Designing a minibinder against a PemK/MazF family toxin

How does a small protein cover a surface where oily and charged groups sit side by side? Our target, a type II toxin-antitoxin system PemK/MazF family toxin from Erysipelotrichaceae, offers a helical face with phenylalanines among lysines and glutamates, next to a short strand and loops of mixed polarity. Burying the greasy parts risks stripping water from the charges beside them. All the structures and binding effects here are inferred by computation, and none has been observed.

The target sequence: MKVEKGQVVYLKTENKNGKGHIQMGRRPFLVVSNDIGNRFSEFAMVVPLTTKLKKLSQPTHVVIDYNNSMVICEQIFTIRQSDIVKIECKISEFQMKFVDECLKNALGVV

Our starting binder, of 90 residues: QESEEEEEELAAVRELLAEARELVKELRKYRFKNKRKGDIFKVLAVIYLGPGGSDNPSSLRPYVIASDEDGDLYQYSLETFEKEFERIEQ

Modelled complex:
Amino acid sequence: MKVEKGQVVYLKTENKNGKGHIQMGRRPFLVVSNDIGNRFSEFAMVVPLTTKLKKLSQPTHVVIDYNNSMVICEQIFTIRQSDIVKIECKISEFQMKFVDECLKNALGVV
Amino acid sequence: QESEEEEEELAAVRELLAEARELVKELRKYRFKNKRKGDIFKVLAVIYLGPGGSDNPSSLRPYVIASDEDGDLYQYSLETFEKEFERIEQ
């Protein structure tokens, strides 16, 4: 499965004891890696979404138009694209540009 | 041309983010009472959206995300929010 930057996705989960069935995780993530990497790598980079809108003054937090969700740009994870079990939607290019600015803030770049 | 357009777009994105943060800072100083129902709301966030998901920069308008006393979230355009709610801690 090939993802695109700006897609909202769900990841598979499994029981920590290793005996459970593979299930869809309950927490959505936003794909933030560029599409060159998404096309040619087995990995992608994602940040989590939450409906708990706290600490919105932080320059690494931004709300997007998906279920009134806050993007937590300081929590950057690398995942295998094969761990993605659902592609829910893709946020608008302008919403993604707002996220990009918050990612720059998280990484200390201009 | 393409470089100039990218710089203008980046500046617009940064300006809208700054405006959203300034609006939230101001609006969070107050509580808001629904004029008709009397419910008390507080503003949590401001975001910019285009009508119907439009990506036309000139059509982006501010929307407020606010919570009621139970913690439920509601989204209003800023224009609608200002018309339907009154500040109560000026």
């Amino acid at each position: 499965m090939k993802v695109e930057k700006g897609q909202v996705v769900y990841l598979k989960t499994e029981n920590k004891n290793g005996k459970g069935h593979i299930q869809m995780g309950r927490r959505p993530f936003l794909v933030v890696s560029n599409d060159i990497g998404n096309r040619f790598s087995e990995f992608a980079m994602v940040v989590p979404l939450t409906t708990k809108l706290k600490k919105l003054s932080q320059p690494t937090h931004v709300v997007i138009d998906y279920n009134n969700s806050m993007v937590i740009c300081e929590q950057i994870f690398t995942i295998r694209q094969s761990d993605i079990v659902k592609i829910e939607c893709k946020i608008s290019e302008f919403q993604m540009k707002f996220v990009d600015e918050c990612l720059k803030n998280a990484l200390g770049v201009v | 041309q393409e470089s100039e357009e990218e710089e203008e777009e980046l500046a617009a994105v940064r300006e809208l983010l700054a405006e959203a943060r300034e609006l939230v800072k101001e609006l969070r100083k107050y509580r808001f009472k629904n004029k008709r129902k009397g419910d008390i709301f507080k503003v949590l966030a401001v975001i910019y959206l285009g009508p119907g998901g439009s990506d036309n920069p000139s059509s982006l308008r501010p929307y407020v995300i606010a919570s009621d006393e139970d913690g439920d979230l509601y989204q209003y355009s800023l224009e609608t929010f200002e018309k339907e709610f009154e500040r109560i801690e000026q």

At the outset, the binder's first helix lies against target K97, F98 and E101, its second strand runs past target V63 and D65, and a loop covers target F94. Every replacement is made in the binder, on the best design so far, and is judged against that design.

1. We begin with V13→I/L44→K, and predicted affinity increases. On the binder's first helix, I13 keeps the valine's contacts with target K97 and F98 and also reaches F94, plausibly through its extra carbon. On the second strand, K44 rests against target L53 as the leucine did, while binder R28 gains a hydrogen bond to the L53 backbone. We cannot divide the credit, and both replacements go forward.

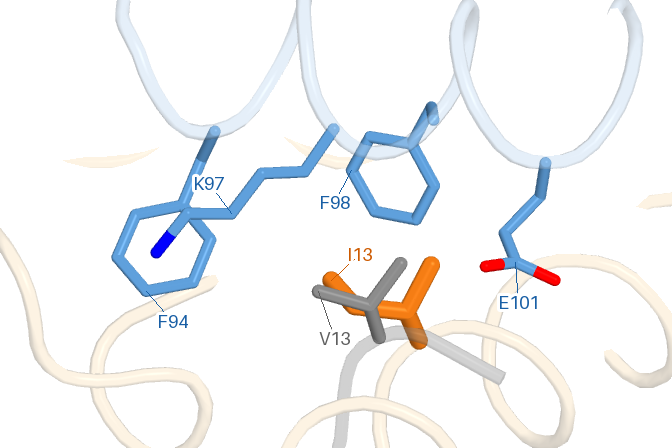
V13→I near target F94, K97, F98 and E101, with the old side chain in gray, the new one in orange and target residues in blue. The close-ups each come from a single predicted structure, whose polar contacts are dashed; the discussion ignores those that don't recur across predictions.

2. With I13→L/R28→K, the design ranks far worse. The model cannot settle on a placement for the binder, so we have no new contacts to read. Leucine branches farther from the backbone than isoleucine and may fit poorly among target F94, K97 and F98; lysine may not reproduce the arginine's bond to the target backbone. Either could be responsible, and we keep neither.

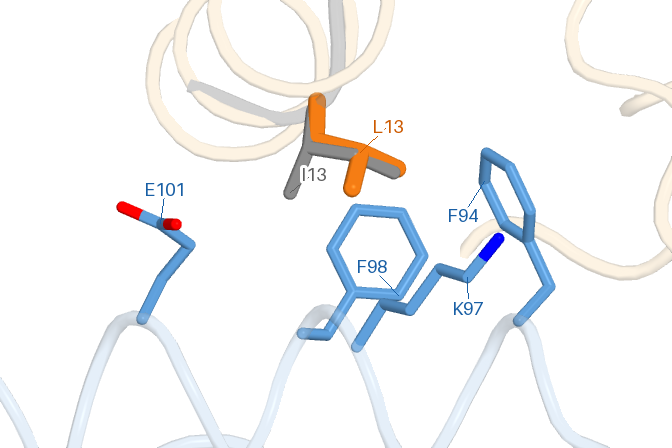
I13→L beside target F94, K97, F98 and E101.

3. I13→R, on its own, is predicted to be severely damaging. Again no reliable complex emerges. The isoleucine lay against two target phenylalanines and K97, and a long, positive side chain probably suits neither the rings nor the neighboring charge. I13 stays.

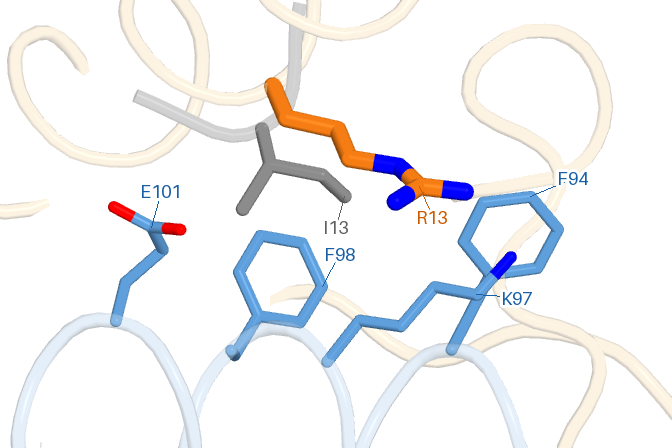
I13→R, laid onto the earlier design's pose, with target F94, K97, F98 and E101.

4. Reversing a charge with K44→E leaves predicted affinity about the same. The lysine leaned on target L53, whereas the glutamate only grazes L53 and L56. Binder R28 loses its backbone hydrogen bond, and binder I47 picks up target D65. Neither the charge at 44 nor that bond seems decisive here, and we keep the lysine.

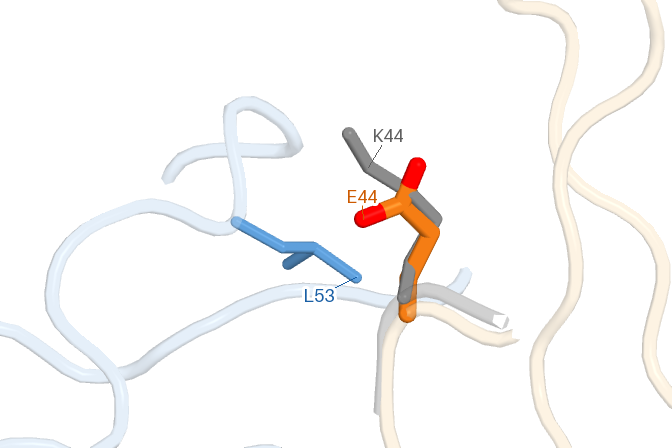
K44→E next to target L53.

5. L17→V/L60→G/L73→R makes the binder much less likely to bind, by the model. On the helix, V17 still touches target F98 but no longer E101. In the loop, L60 covered target F94 and F98, while glycine scarcely reaches F94, and binder P57 loses that ring too. On the fourth strand, R73 trades target N68 for L53 and a hydrogen bond to the T51 backbone. Thinner cover over the aromatic patch is a plausible cause, but no replacement is isolated, and all are dropped.

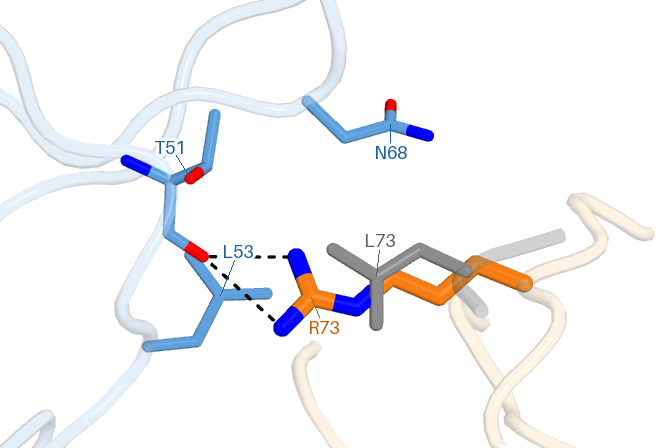
L73→R among target T51, L53 and N68.

6. I47→L is predicted to be advantageous. On the second strand, the isoleucine touched target V63; the leucine touches V63, I64 and D65, and binder I65 now meets target L53. The two side chains have the same atoms, so shape is the likely explanation: moving the branch outward seems to spread the hydrocarbon along more of the target. This becomes the best design so far.

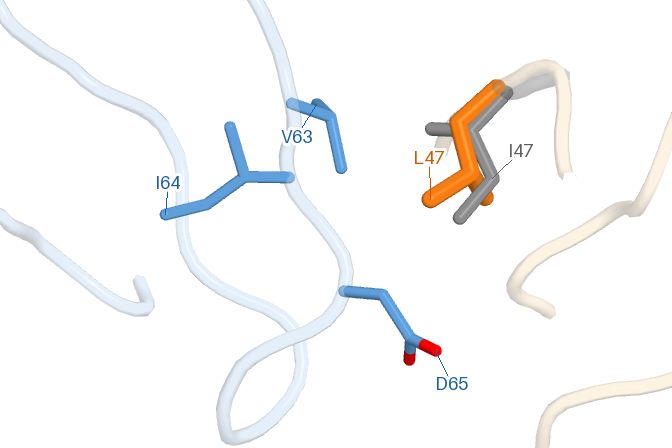
I47→L alongside target V63, I64 and D65.

7. For L16→Y, the ranking hardly moves. This helix position lies against target F98 with either side chain. The aromatic ring finds no additional partner and apparently offers little that leucine does not, so L16 remains.

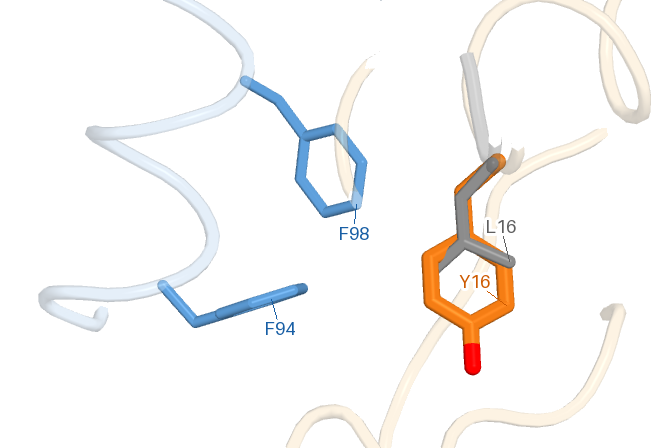
L16→Y near target F94 and F98.

8. Y48→F is predicted to be tolerated, with no clear gain. The tyrosine, on the second strand, only brushes target F98, while phenylalanine sits more fully against it. Removing the hydroxyl makes chemical sense beside a nonpolar ring, yet the closer contact does not show in the ranking. We keep the tyrosine.

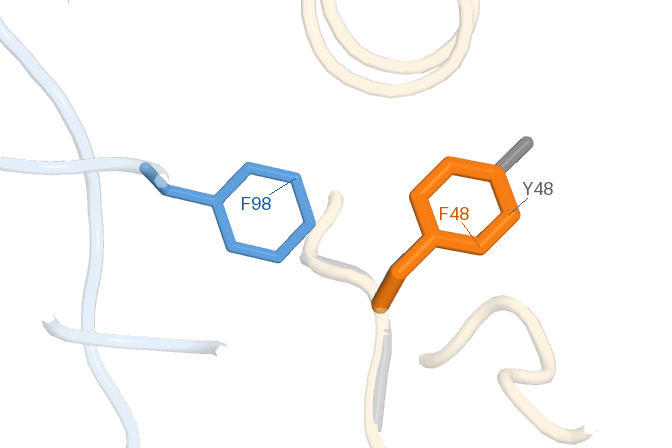
Y48→F beside target F98.

9. P57→T/I65→V brings no real change in predicted affinity. In the loop, threonine takes over the proline's contact with target F94. On the third strand, the shorter valine still meets target L53 and N68. Both are compact side chains that preserve the old contacts, which may be why the pair passes. Neither is adopted.

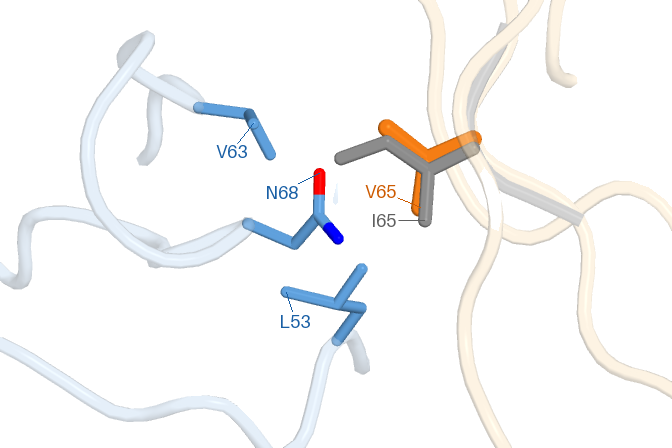
I65→V with target L53, V63 and N68.

10. When we make L60→A, predicted affinity increases. In the best design so far, this loop leucine rests on target F98; the alanine meets F94 instead. Binder R21 gains target P59, and binder L10 loses target E101. A methyl group may let the loop settle more comfortably, although the contacts alone do not explain the gain. The glycine in design 5 came with other replacements, so it cannot tell us how small is too small. A60 goes forward.

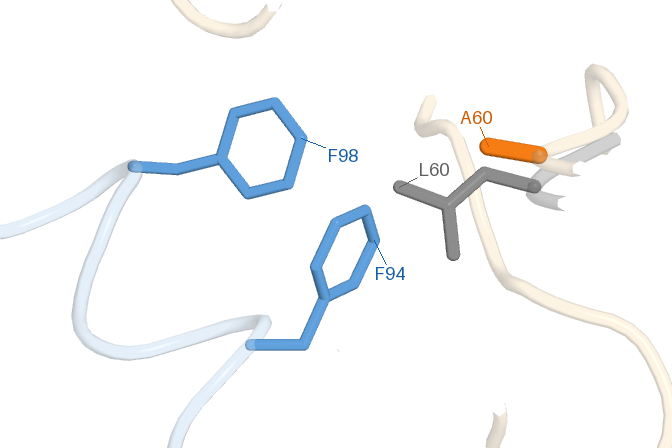
L60→A near target F94 and F98.

11. The design with L10→F/V24→L/K44→L ranks about the same. On the helix, F10 stays at the fringe of target E101 and K104, like the leucine, and L24 meets target L56 as the valine did. L44 retains target L53. Binder R21 loses target P59, and binder R28 loses its backbone bond. The added hydrocarbon finds no new partners, and we carry none of it forward.

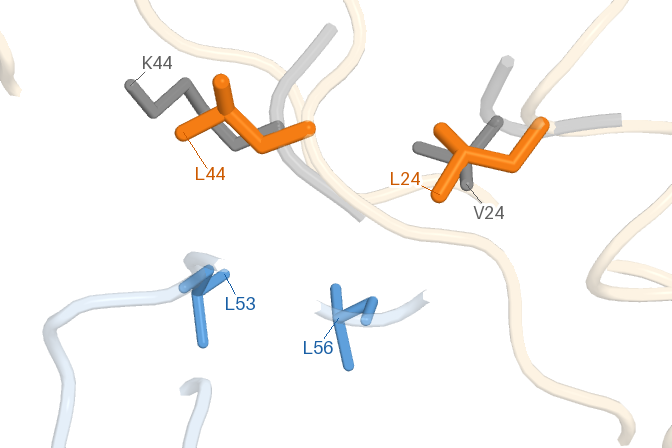
K44→L and V24→L by target L53 and L56.

12. L10→S/Y48→F/L73→V is more likely to bind, by the model. Where leucine hardly reached the target, S10 forms a hydrogen bond to target E101. F48 sits against target F98, and V73 keeps target N68. Elsewhere, binder I13 extends to target E101 and binder D55 forms a salt bridge with target K97, though binder R21 and I65 lose target P59 and L53, respectively. Since Y48→F was neutral alone, the serine is an attractive explanation, as a hydroxyl suits a carboxylate neighbor, but it is not isolated. All three enter the best design so far.

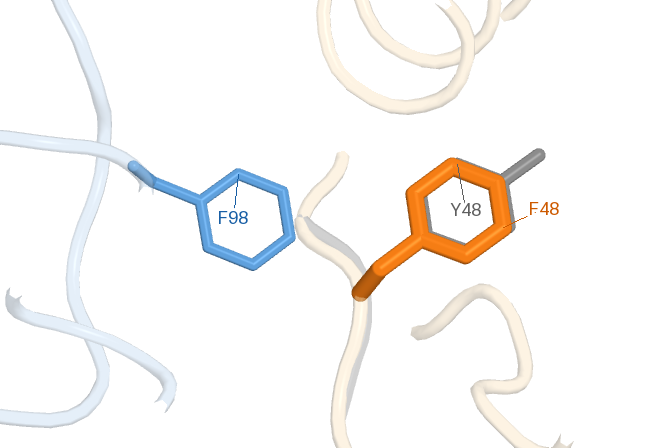
Y48→F against target F98.

13. With K44→E/P57→I, predicted affinity decreases. Position 44 is marginal to target L53 and L56 before and after, and I57 still touches target F94. However, binder I13 loses F94, and the salt bridge from binder D55 to target K97 disappears. K44→E was neutral earlier and threonine was accepted at 57, so the bulkier isoleucine may be disturbing the loop. That remains an inference, and both replacements are discarded.

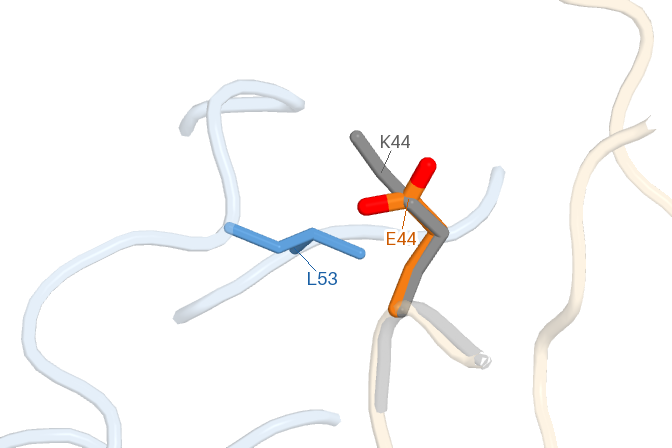
K44→E in the vicinity of target L53.

14. R36→A/D70→E has no appreciable effect on the ranking. Both positions lie in binder loops, and neither makes lasting contact with the target before or after. Removing a charge and lengthening an acid so far from the interface would be expected to matter little. We leave both as they were.

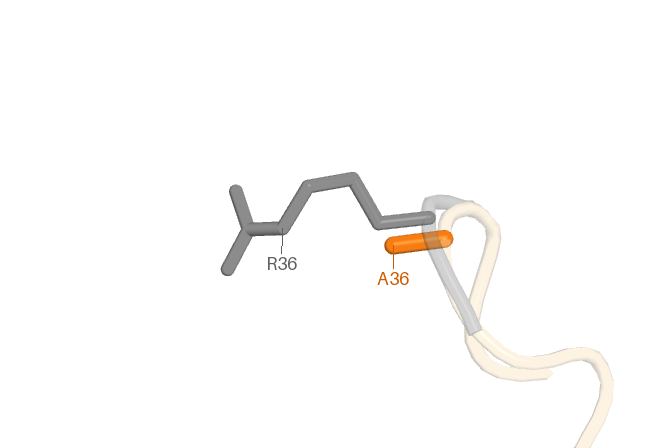
R36→A, with no target residue close enough to be drawn.

15. After L47→N, predicted affinity decreases sharply. The leucine spanned target V63, I64 and D65, while asparagine retains only V63. Its neighbors shift too: binder A45 loses target V63, binder L49 moves from target D65 to I64, and binder R21 switches its backbone hydrogen bond from target H61 to P59. An amide of similar shape is probably a poor substitute for hydrocarbon on this nonpolar stretch. L47 stays.

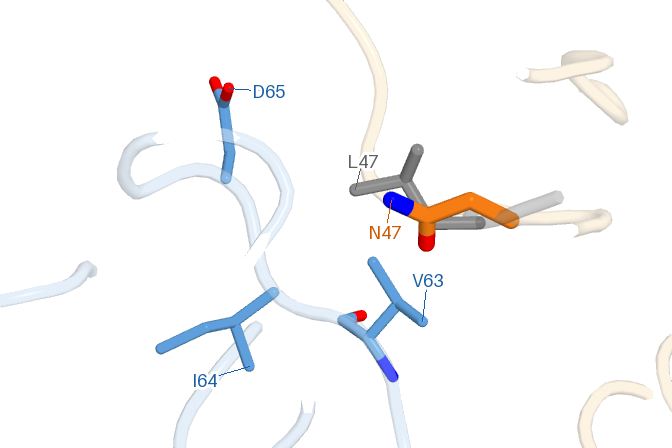
L47→N next to target V63, I64 and D65.

16. R28→L/F48→I ranks far worse. Leucine cannot make the arginine's hydrogen bond to the target L53 backbone and falls out of contact. I48 still touches target F98, but without a flat ring. Binder V73 loses target N68, and binder R21 gains backbone bonds to target S57 and P59. The R28 bond has vanished before at no evident cost, so its loss alone is a weak explanation; the missing ring or another role of the arginine may matter. We retain R28 and F48.

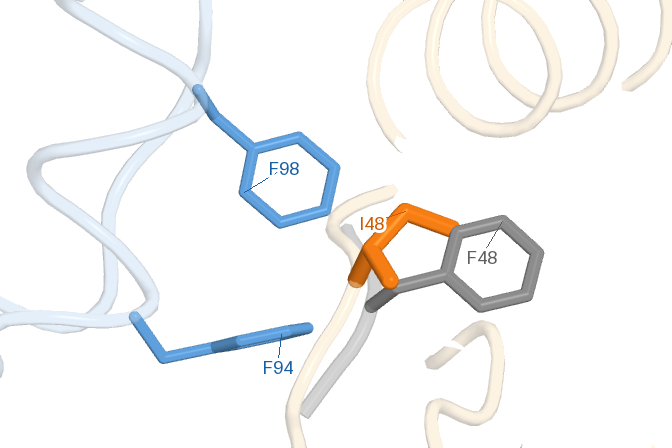
F48→I near target F94 and F98.

17. Restoring leucine with V73→L is predicted to be neutral. Either side chain meets target N68 from the fourth strand. Binder I65 regains target L53, while binder V24 loses target L56. This suggests that the valine contributed little to the gain in design 12, though it stays in place.

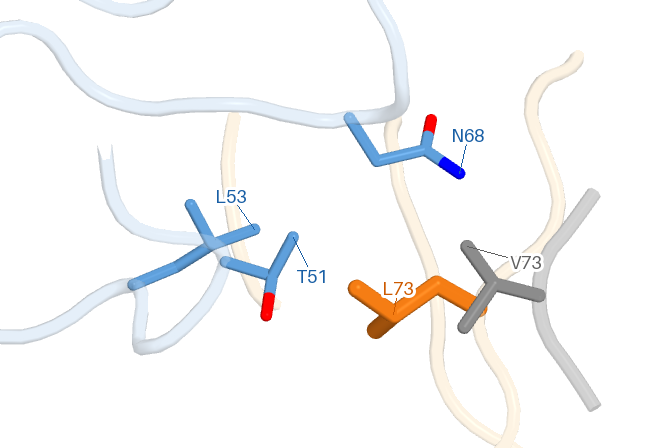
V73→L with target T51, L53 and N68.

18. L16→Y/G50→L/R87→Q is about as likely to bind as the best design so far, by the model. Y16 now touches target F94 as well as F98, and L50, in the loop, covers F94 where glycine scarcely did. Position 87, on the fifth strand, remains away from the target. Meanwhile binder D55 loses target F94, its salt bridge with K97 and its unfavorable closeness to E93. Gains and losses may cancel, and nothing is adopted.

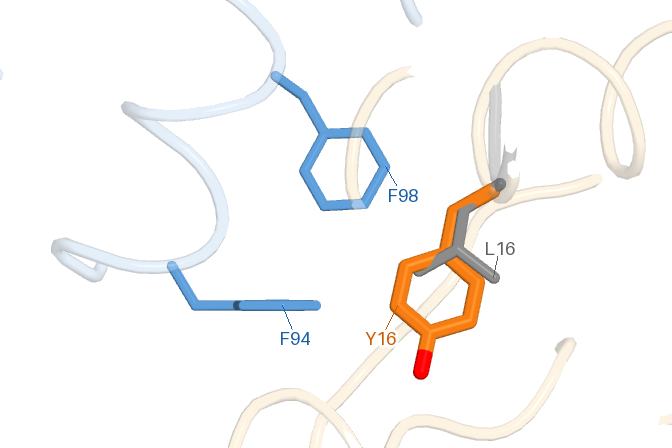
L16→Y beside target F94 and F98.

19. E9→T/V24→L leaves predicted affinity essentially unchanged. On the helix, threonine still touches target K97 but cannot form the glutamate's salt bridge, and L24 keeps target L56. Binder S10 gains a hydrogen bond to target K104, binder R14 moves near that same positive charge, and binder R28 loses its backbone bond. The salt bridge appears dispensable, at least in this combination. We keep E9 and V24.

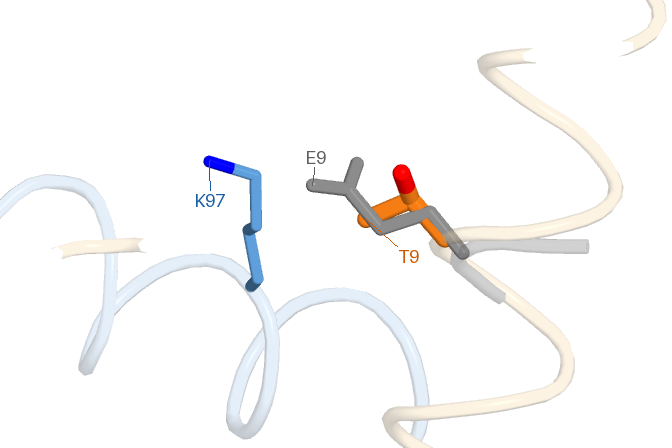
E9→T next to target K97.

The best design overall is design 12, which carries L10→S/V13→I/L44→K/I47→L/Y48→F/L60→A/L73→V. It ranks far better than the starting binder, and the model is confident about its interface.

Its sequence: QESEEEEEESAAIRELLAEARELVKELRKYRFKNKRKGDIFKVKAVLFLGPGGSDNPSSARPYVIASDEDGDVYQYSLETFEKEFERIEQ

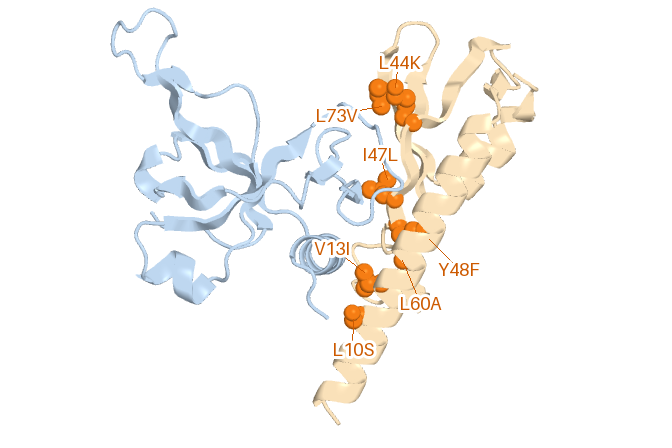
The whole final complex, with the target in pale blue, the binder in pale orange and side chains that differ from the start as orange spheres.

So what does this target want? The predictions favor well-fitted nonpolar cover for target F94 and F98. That means isoleucine at binder position 13, supported by leucines at 16 and 17, an aromatic ring at 48, and compact loop residues: proline or threonine at 57, and alanine at 60. Along target V63, I64 and D65, they favor leucine at binder position 47.

At the rim, the preferred design pairs binder S10 and R14 with target E101, pairs binder E9 and D55 with target K97, and offers binder R21 and R28 to the target backbone. Several of these polar links can be lost at little predicted cost, and binder positions 24, 44, 65 and 73 accept some variation.

The predictions argue most clearly against arginine at binder position 13 and asparagine at 47. More tentatively, because these replacements came in combinations, they discourage leucine at 13, replacing R28, isoleucine at 48 or 57, and trimming 17 and 60 while placing arginine at 73. On this surface, the model favors the shape and placement of a hydrophobic side chain over added bulk.